# Stepwise Variants of a Nanobody Against the HigA Family Antitoxin from *Thalassospira*

The target is the HigA family addiction module antitoxin from *Thalassospira*, possibly one domain of it.

Target sequence: MSMTARKPVSVGEMLVTEFMEPMELIQTALAEAMGVPRKHVNELCNNRRRITAETATVLARVFGNSAEFWINIQARNVLNSRLSSSANA

Starting nanobody, numbered sequentially along the chain shown: QVQLVESGGGLVQAGGSLRLSCAASGNSSLAGQVGWYRQTPGSQRELVATILAASFDNAGNTNYVDSVKGRFTISGDNAKNTVYLQMSSLKPEDTAVYYCNLKQWDSSAGKLTNYWGQGTQVTVSS

The predicted pose of the binder on its target:
């Protein structure tokens, strides 16, 4: 691994630590607000599901931010993963 | 900057009812999580109830502290940019200053930010 390299905050990490925890919002409650199954939210929290434009828009509506906010977090993580793989190769 | 204005507090006898209102003013919106907190002298603010603004229309995503369940109801009205706390079966221990809180993403600060109203006094006499 790169020594002291900073990993970008993941979508799941952002969602859980910066939104759900401060709002005391459990996965079931968020799923209800988003109109999706709890499994969908669990996968987002654990970085096991990609954010679509539709999902980003719904998250933005719930939290009062923008769809671009969520899409950009995902994009930074995808880019960082590819750059890290290239450096190791 | 979000500005929140509470109203509806006052003096009421035990067993009575009050309805508190919290409106966002100016160009502000209540997008995010809105809540009511209360505080007595010498104590920290404690949570009373929360609601997600996204769920105003379907009465979902509410949360209550155990001591008010069944007596208090939080609700919102998107058209009026306002959240309400209907308080019923009031008890002297409900006496406190009630504060409206909004947790909303502030893109200038780059973080989820708490906005607070100035508070409204509720006094329940025995």
């Amino acid at each position: 691994m790169s020594m002291t390299a900073r990993k970008p905050v993941s979508v799941g990490e952002m969602l859980v630590t910066e939104f759900m925890e401060p709002m005391e919002l459990i996965q079931t409650a968020l799923a209800e607000a988003m109109g999706v199954p709890r499994k969908h939210v669990n996968e987002l929290c654990n970085n096991r599901r990609r954010i679509t434009a539709e999902t980003a828009t719904v998250l933005a509506r719930v939290f009062g931010n923008s769809a671009e906010f969520w899409i950009n977090i995902q994009a930074r993580n995808v880019l960082n993963s590819r750059l890290s793989s290239s450096a190791n190769a | 900057q979000v500005q929140l204005v509470e109203s509806g507090g006052g003096l009421v006898q035990a067993g009575g009812s009050l309805r508190l209102s919290c409106a966002a003013s100016g160009n502000s919106s209540l997008a995010g999580q809105v809540g009511w907190y209360r505080q007595t002298p010498g104590s920290q603010r404690e949570l009373v109830a929360t609601i997600l603004a996204a769920s105003f229309d379907n009465a979902g995503n509410t949360n209550y502290v155990d001591s008010v369940k069944g007596r208090f109801t939080i609700s919102g009205d998107n058209a009026k940019n306002t959240v309400y706390l209907q308080m019923s079966s009031l008890k002297p221990e409900d006496t406190a200053v009630y504060y409206c809180n909004l947790k909303q993403w502030d893109s200038s600060a780059g973080k989820l930010t708490n906005y607070w109203g100035q508070g409204t006094q509720v006094t329940v006499s025995s």

All structures and binding outcomes described here come from a structure prediction model; none has been measured.

## 1. Gln33 to Asn with Leu112 to Phe

The first variant combines two mutations, Gln33 to Asn in CDR1 and Leu112 to Phe in CDR3, and the pair is predicted to be severely damaging. The starting design remains the current lead. There, Gln33 hydrogen-bonds to the backbone of the target's Met23 and also rests against that residue; Asn33 is modelled doing the same. Leu112 sits in a greasy patch of the target formed by Phe19, Pro22 and Met23, and Phe112 keeps all three while adding Phe63. The contacts therefore do not explain the loss, and the two mutations cannot be separated. A poor fit of the bulkier ring is one possibility.

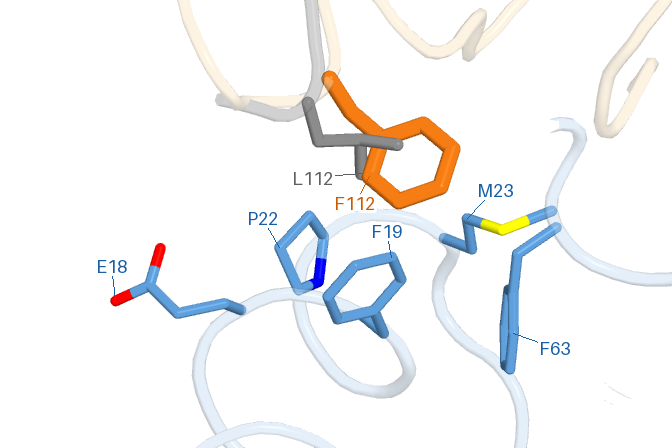
Leu112 to Phe, with the old side chain in gray, the new one in orange and target residues Glu18, Phe19, Pro22, Met23 and Phe63 in blue. Only one of the repeated predictions is pictured each time, with dashes for its possible hydrogen bonds; some don't hold up in repeat predictions, and the text doesn't count them.

## 2. Gly32 to Phe with Leu112 to Gln

Gly32 to Phe, in CDR1, is paired here with Leu112 to Gln, in CDR3. This variant underperforms the current lead in silico by a wide margin and is dropped. In the lead, Gly32 comes only marginally close to the target's Val62 and Phe63, while Leu112 fills the patch of Phe19, Pro22 and Met23. With both mutations present, the model no longer places the nanobody reliably, so no new contacts can be read. Glutamine is polar and probably suits that hydrophobic patch poorly, but the share of each mutation is unknown.

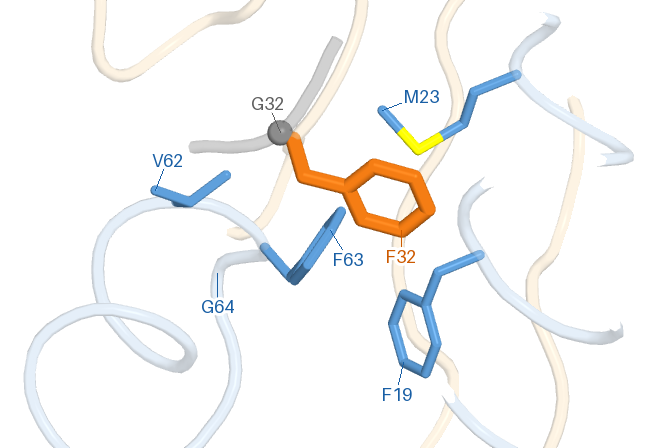
Gly32 to Phe, shown with target residues Phe19, Met23, Val62, Phe63 and Gly64.

## 3. Leu52 to Tyr with Lys103 to Trp

Two larger aromatic residues enter together: Leu52 to Tyr in CDR2 and Lys103 to Trp in CDR3. Their combination is predicted to be strongly damaging, and the current lead stands. Leu52 normally lies against the target's Leu25, in a loop, and Lys103 against Met23, at a helix. The mutated complex has no dependable predicted placement, so neither contact can be followed. The added bulk may be hard to accommodate, though the result does not show at which position.

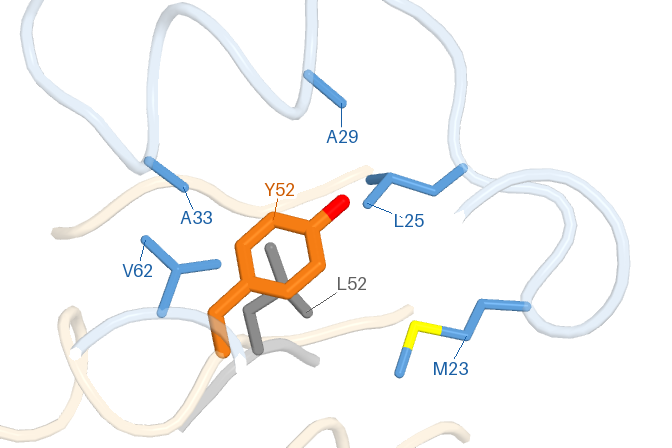
Leu52 to Tyr, shown with target residues Met23, Leu25, Ala29, Ala33 and Val62.

## 4. Trp105 to Met

Trp105 to Met, in CDR3, is a single mutation, and it is predicted to be highly damaging; the lead does not change. Trp105 nestles against the target's Phe19, Asn65 and Phe69. Met105 retains all of these neighbors and adds Gly64, so a list of contacts alone would miss the problem. Methionine is hydrophobic but has no aromatic ring, and the likely inference is that the ring matters beside the two target phenylalanines.

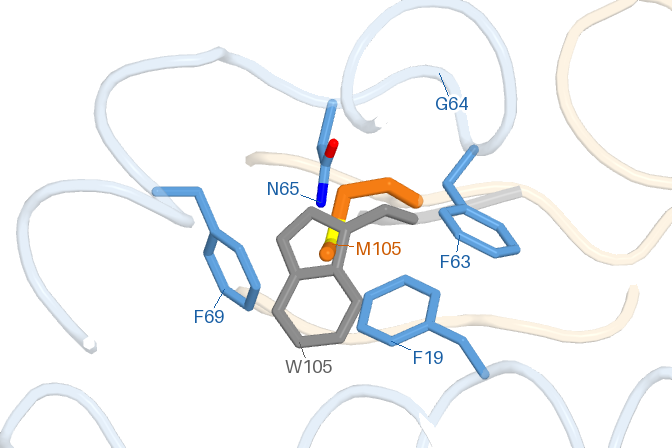
Trp105 to Met, shown with target residues Phe19, Phe63, Gly64, Asn65 and Phe69.

## 5. Gly32 to Trp

Here Gly32 to Trp is tested alone, and the variant falls far below the current lead in silico. It is not carried forward. Glycine, which has no side chain, only grazes the target's Val62 and Phe63. Trp32 makes fuller contact with Phe63 and Gly64, but Ala54 in CDR2 loses its contact with Val62. The large side chain probably crowds this part of the interface, so that its own new contacts come at the expense of a neighboring loop.

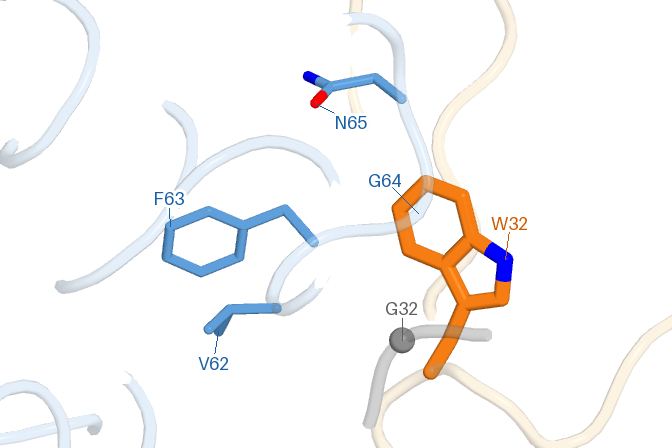
Gly32 to Trp, shown with target residues Val62, Phe63, Gly64 and Asn65.

## 6. Asn58 to Ser with Gln104 to Met

Asn58 to Ser, in CDR2, and Gln104 to Met, in CDR3, are introduced together. The double mutation is predicted to be advantageous and becomes the current lead. Asn58 has no steady contact with the target, whereas Ser58 lies just within reach of Glu32. Gln104 skims Phe63; Met104 touches both Phe63 and Gly64, still lightly. Elsewhere, the side chain of the nanobody's Asn61 gains a hydrogen bond to the backbone of Ala29. Methionine's hydrophobic character plausibly suits the surface near Phe63, but credit cannot be divided between the two mutations.

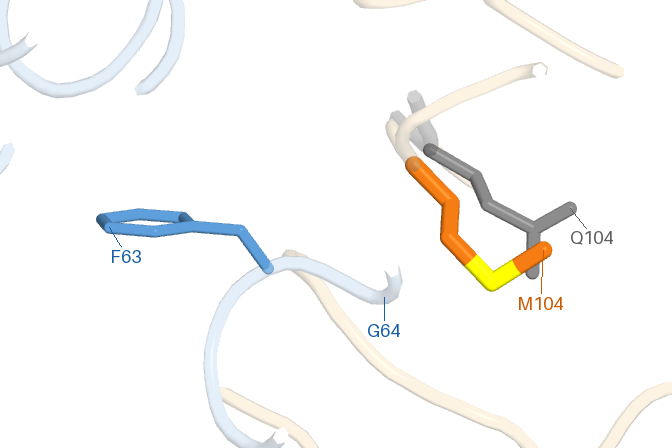
Gln104 to Met, shown with target residues Phe63 and Gly64.

## 7. Gln33 to Lys

With Ser58 and Met104 in place, Gln33 to Lys is predicted to be advantageous, and this variant replaces the current lead. Like Gln33, Lys33 hydrogen-bonds to the backbone of the target's Met23 and packs beside it. The only listed gain lies elsewhere, where the side chain of Lys103 now hydrogen-bonds to the backbone of Pro22. Lysine's longer, positively charged side chain evidently suits the modelled site, but its direct contacts do not reveal why it should do better than glutamine.

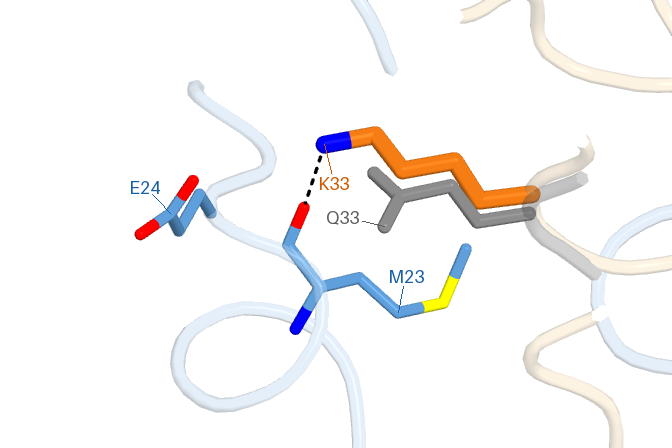
Gln33 to Lys, shown with target residues Met23 and Glu24.

## 8. Leu112 to Met

Leu112 to Met is predicted to be tolerated, performing about as well as the current lead, which is retained. Both side chains settle among the target's Phe19, Pro22 and Met23, and Met112 also reaches Phe63. Methionine is flexible and hydrophobic, as leucine is, which probably lets it occupy the same patch without penalty. The extra contact brings no clear predicted benefit.

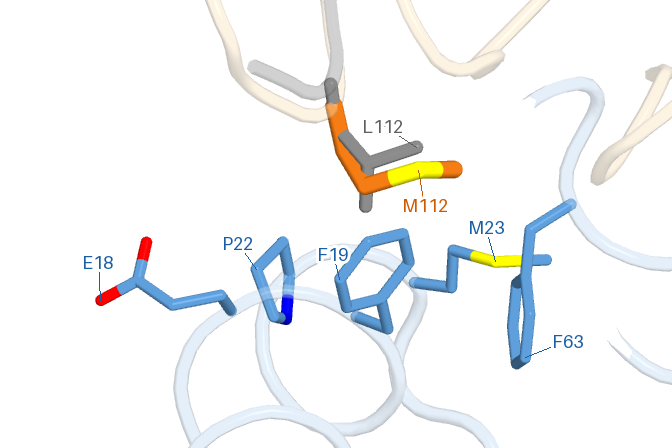
Leu112 to Met, shown with target residues Glu18, Phe19, Pro22, Met23 and Phe63.

## 9. Leu112 to Arg

At the same CDR3 position, Leu112 to Arg is predicted to be severely damaging, so leucine stays in the lead. Arg112 forms a salt bridge and a hydrogen bond to the backbone with the target's Glu18, and it still contacts Pro22. It gives up Phe19 and Met23, however, and Lys103 loses its hydrogen bond to the backbone of Pro22. The new charge pairing apparently does not repay the cost of putting a charged side chain where a hydrophobic one had been.

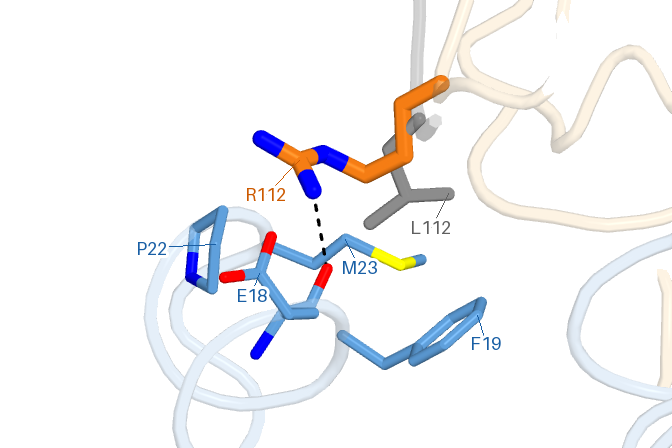
Leu112 to Arg, shown with target residues Glu18, Phe19, Pro22 and Met23.

## 10. Ser29 to Thr

Ser29 to Thr, in CDR1, leaves the predicted outcome essentially unchanged, and the current lead is kept. Neither residue holds a steady contact with the target. The mutation adds one methyl group and preserves the hydroxyl, so a neutral result is unsurprising at a position that appears to lie outside the working interface.

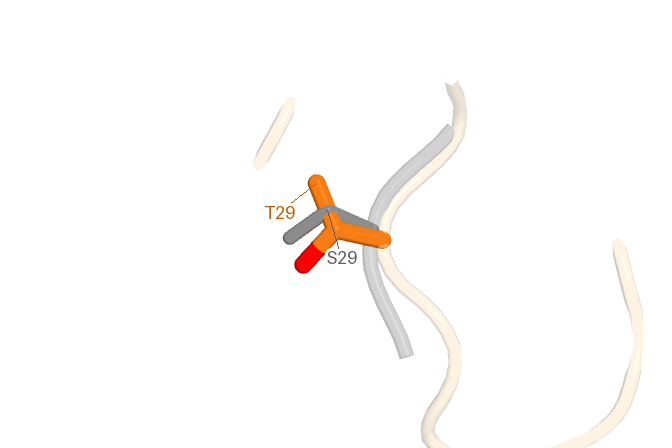
Ser29 to Thr, with no target residue close enough to be drawn.

## 11. Leu52 to Met

Returning to CDR2, Leu52 to Met matches the current lead in silico without displacing it. Leu52 rests on the target's Leu25; Met52 keeps that contact and adds Met23. Ala54 also gains a contact with Ala33, while Lys103 loses its hydrogen bond to the backbone of Pro22. One hydrophobic side chain replaces another of similar size, and the gains and losses around it may roughly cancel.

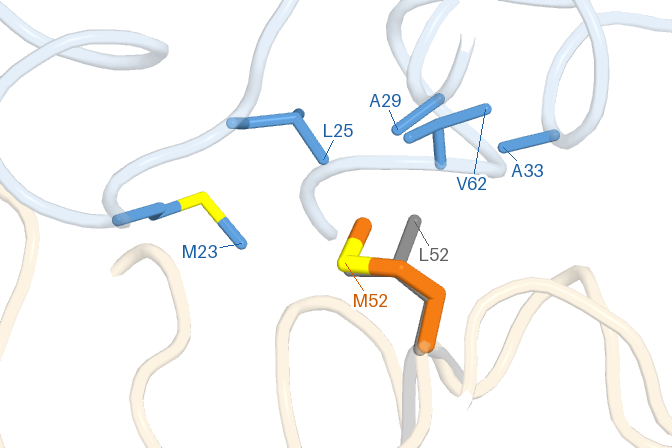
Leu52 to Met, shown with target residues Met23, Leu25, Ala29, Ala33 and Val62.

## 12. Ser58 to Tyr with Trp105 to Ile

Ser58 to Tyr in CDR2 and Trp105 to Ile in CDR3 are made together, and the variant is predicted to be far inferior to the current lead, which stays as it was. In the lead, Ser58 hydrogen-bonds to the target's Glu32. Trp105 packs against Phe19, Asn65 and Phe69, and its backbone pairs with that of Phe63. The mutated complex has no trustworthy predicted placement. Loss of the aromatic ring at position 105 is a reasonable suspect, but the bulk of Tyr58 may contribute as well.

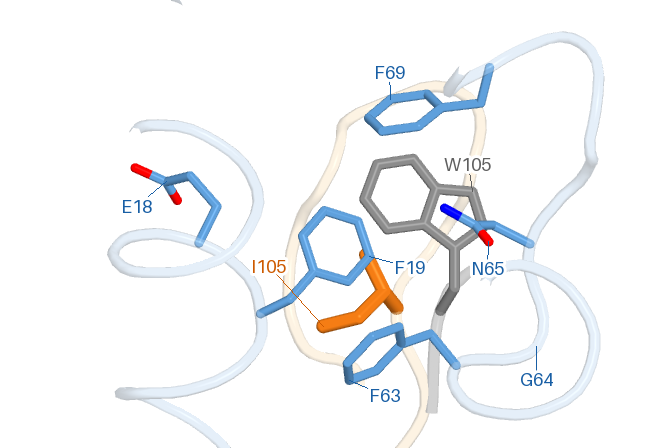
Trp105 to Ile, shown with target residues Glu18, Phe19, Phe63, Gly64, Asn65 and Phe69.

## 13. Ala31 to Met

Ala31 to Met, in CDR1, is predicted to be damaging, though not among the heaviest losses, and alanine is retained. Ala31 lightly brushes four target residues: Arg61, Val62, Phe63 and Gly64. Met31 makes a firmer contact, but with Gly64 alone. The longer side chain is probably too large for a spot where the nanobody and target already run close together.

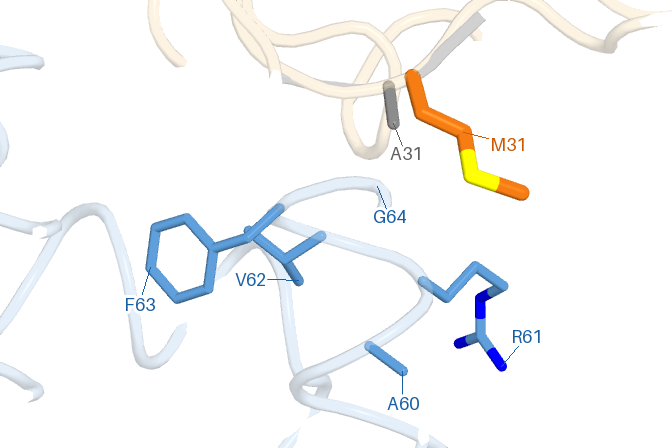
Ala31 to Met, shown with target residues Ala60, Arg61, Val62, Phe63 and Gly64.

## 14. Trp105 to Asn

Trp105 to Asn greatly underperforms the current lead in silico and is set aside. The backbone pairing with the target's Phe63 survives, and Asn105 adds a hydrogen bond to the backbone of Glu18. Of the tryptophan's packing, only Phe19 remains; Asn65 and Phe69 are lost. Nearby, Lys103 loses both its contacts, with Pro22 and Met23, and Leu112 no longer meets Phe19. A small polar side chain seems unable to replace the broad hydrophobic surface of tryptophan.

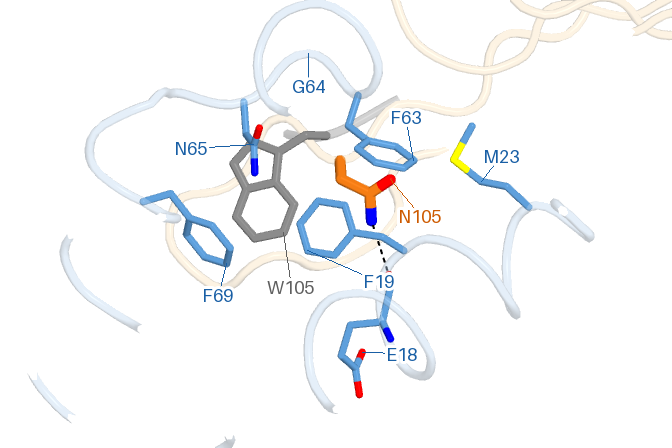
Trp105 to Asn, shown with target residues Glu18, Phe19, Met23, Phe63, Gly64, Asn65 and Phe69.

## 15. Ala31 to Tyr with Gly32 to Ile

Neighboring CDR1 residues change together in this variant, Ala31 to Tyr and Gly32 to Ile. The combination is predicted to be profoundly damaging, and the lead is unchanged. Ala31 skirts the target's Arg61, Val62, Phe63 and Gly64, while the backbone of Gly32 hydrogen-bonds with that of Val62. After mutation, the model gives no reliable placement from which contacts could be read. Added bulk in this close-fitting stretch is the likely difficulty, with the two contributions unresolved.

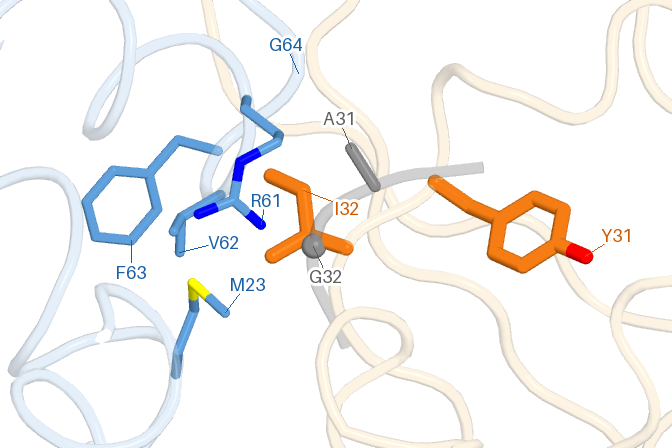
Ala31 to Tyr and Gly32 to Ile, shown with target residues Met23, Arg61, Val62, Phe63 and Gly64.

## 16. Lys103 to Val with Trp105 to Phe

Lys103 to Val and Trp105 to Phe, both in CDR3, are tolerated as a pair according to the prediction; the current lead neither gains nor yields its place. Val103 loses the hydrogen bond to the backbone of the target's Pro22 and only lightly meets Met23. Phe105 preserves the contacts with Phe19, Asn65 and Phe69, adds Gly64, and keeps the backbone pairing with Phe63. Phenylalanine retains an aromatic ring, which may be why this substitution is survivable, though a compensating effect from Val103 cannot be excluded.

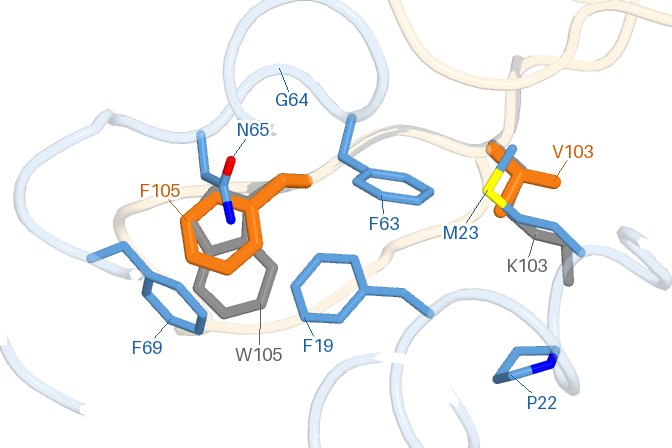
Trp105 to Phe and Lys103 to Val, shown with target residues Phe19, Pro22, Met23, Phe63, Gly64, Asn65 and Phe69.

## 17. Lys103 to Tyr

Lys103 to Tyr outperforms the current lead in silico and takes its place. The lysine's hydrogen bond to the backbone of the target's Pro22 disappears, but Tyr103 packs against both Pro22 and Met23, where Lys103 had packed only against Met23. Ala54 in CDR2 also gains contact with Ala33. An aromatic side chain is probably a better match than a charged one for this hydrophobic pair.

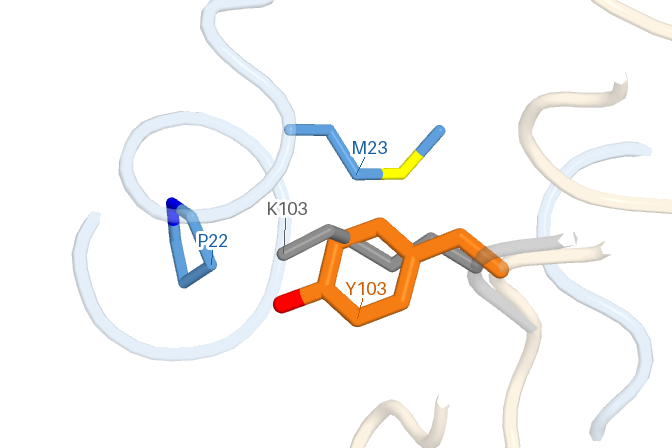
Lys103 to Tyr, shown with target residues Pro22 and Met23.

## 18. Gly32 to His

Gly32 to His is predicted to be severely damaging, and the current lead keeps its glycine. The nanobody shifts on the target. His32 loses the backbone pairing with Val62 and makes only slight contact with Met23. Ser29 and Leu30 pick up new contacts with Phe63, Arg61 and Val62, but CDR2 loses the contacts of Ala54 with Ala33 and Val62 and the hydrogen bond from Ser55 to Glu32. Even a moderately sized side chain appears too large here.

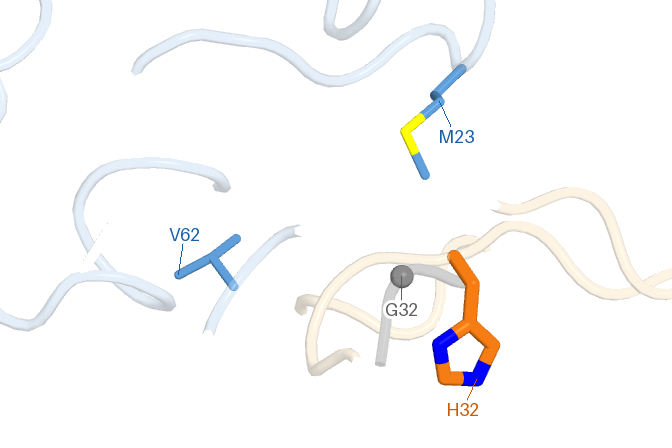
Gly32 to His, shown with target residues Met23 and Val62.

## 19. Ser55 to Tyr

Ser55 to Tyr, in CDR2, is predicted to be damaging and is not carried forward. Tyr55 keeps the hydrogen bond to the target's Glu32, adds one to the backbone of Ala29, and packs against Glu32 and Ala33. Around it, Ala54 loses Val62, Ser58 loses its hydrogen bond to Glu32, and Asn61 loses its hydrogen bond to the backbone of Ala29. The larger residue probably displaces neighbors that were already well placed.

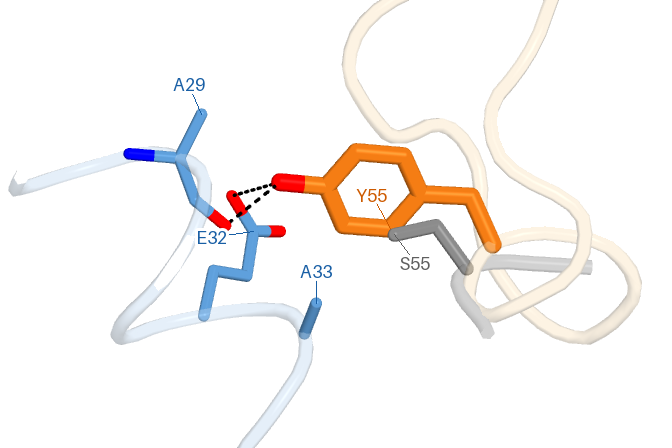
Ser55 to Tyr, shown with target residues Ala29, Glu32 and Ala33.

## The Final Design

The overall best is the lead established by Lys103 to Tyr. It differs from the starting design by Gln33 to Lys, Asn58 to Ser, Lys103 to Tyr and Gln104 to Met, and is predicted to outperform it by a large margin.

Final nanobody sequence: QVQLVESGGGLVQAGGSLRLSCAASGNSSLAGKVGWYRQTPGSQRELVATILAASFDSAGNTNYVDSVKGRFTISGDNAKNTVYLQMSSLKPEDTAVYYCNLYMWDSSAGKLTNYWGQGTQVTVSS

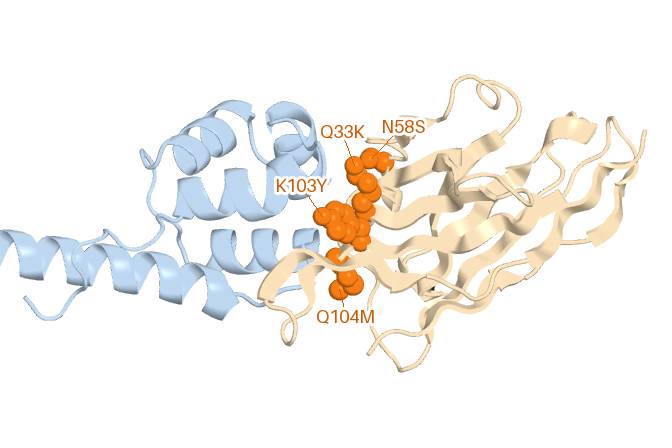
The whole final complex, with the target in pale blue, the nanobody in pale orange and the side chains that differ from the start as orange spheres.

## What This Target Wants from a Nanobody

The predictions favor a hydrophobic CDR3 set against the target's Phe19, Pro22, Met23 and Phe69. Position 105 appears to need an aromatic side chain: tryptophan is the residue retained, phenylalanine is tolerated alongside Val103, and methionine and asparagine each fail alone. Position 112 favors leucine or methionine; arginine is strongly disfavored, while phenylalanine and glutamine fail only in pairs that leave their own effects uncertain. At position 103, tyrosine is preferred over lysine, but aromaticity is no guarantee, since tryptophan fails together with Tyr52.

CDR1 calls for restraint. Position 32 should remain glycine, as every larger residue tried there accompanies a heavy predicted loss, two of them as single mutations. Position 31 favors alanine. Position 33 benefits from lysine, which reaches the backbone of the target's Met23.

CDR2 and the adjoining framework favor small or modest side chains: a hydrophobic leucine or methionine at 52, alanine at 54, and serine at 55 and 58 to meet the target's Glu32, with Asn61 beside Ala29. The benefits of Ser58 and Met104 were seen only together. Above all, the predictions caution against judging a mutation by its own new contacts: Trp32, Arg112 and Tyr55 all gain some, yet each disturbs contacts nearby and lowers the predicted outcome.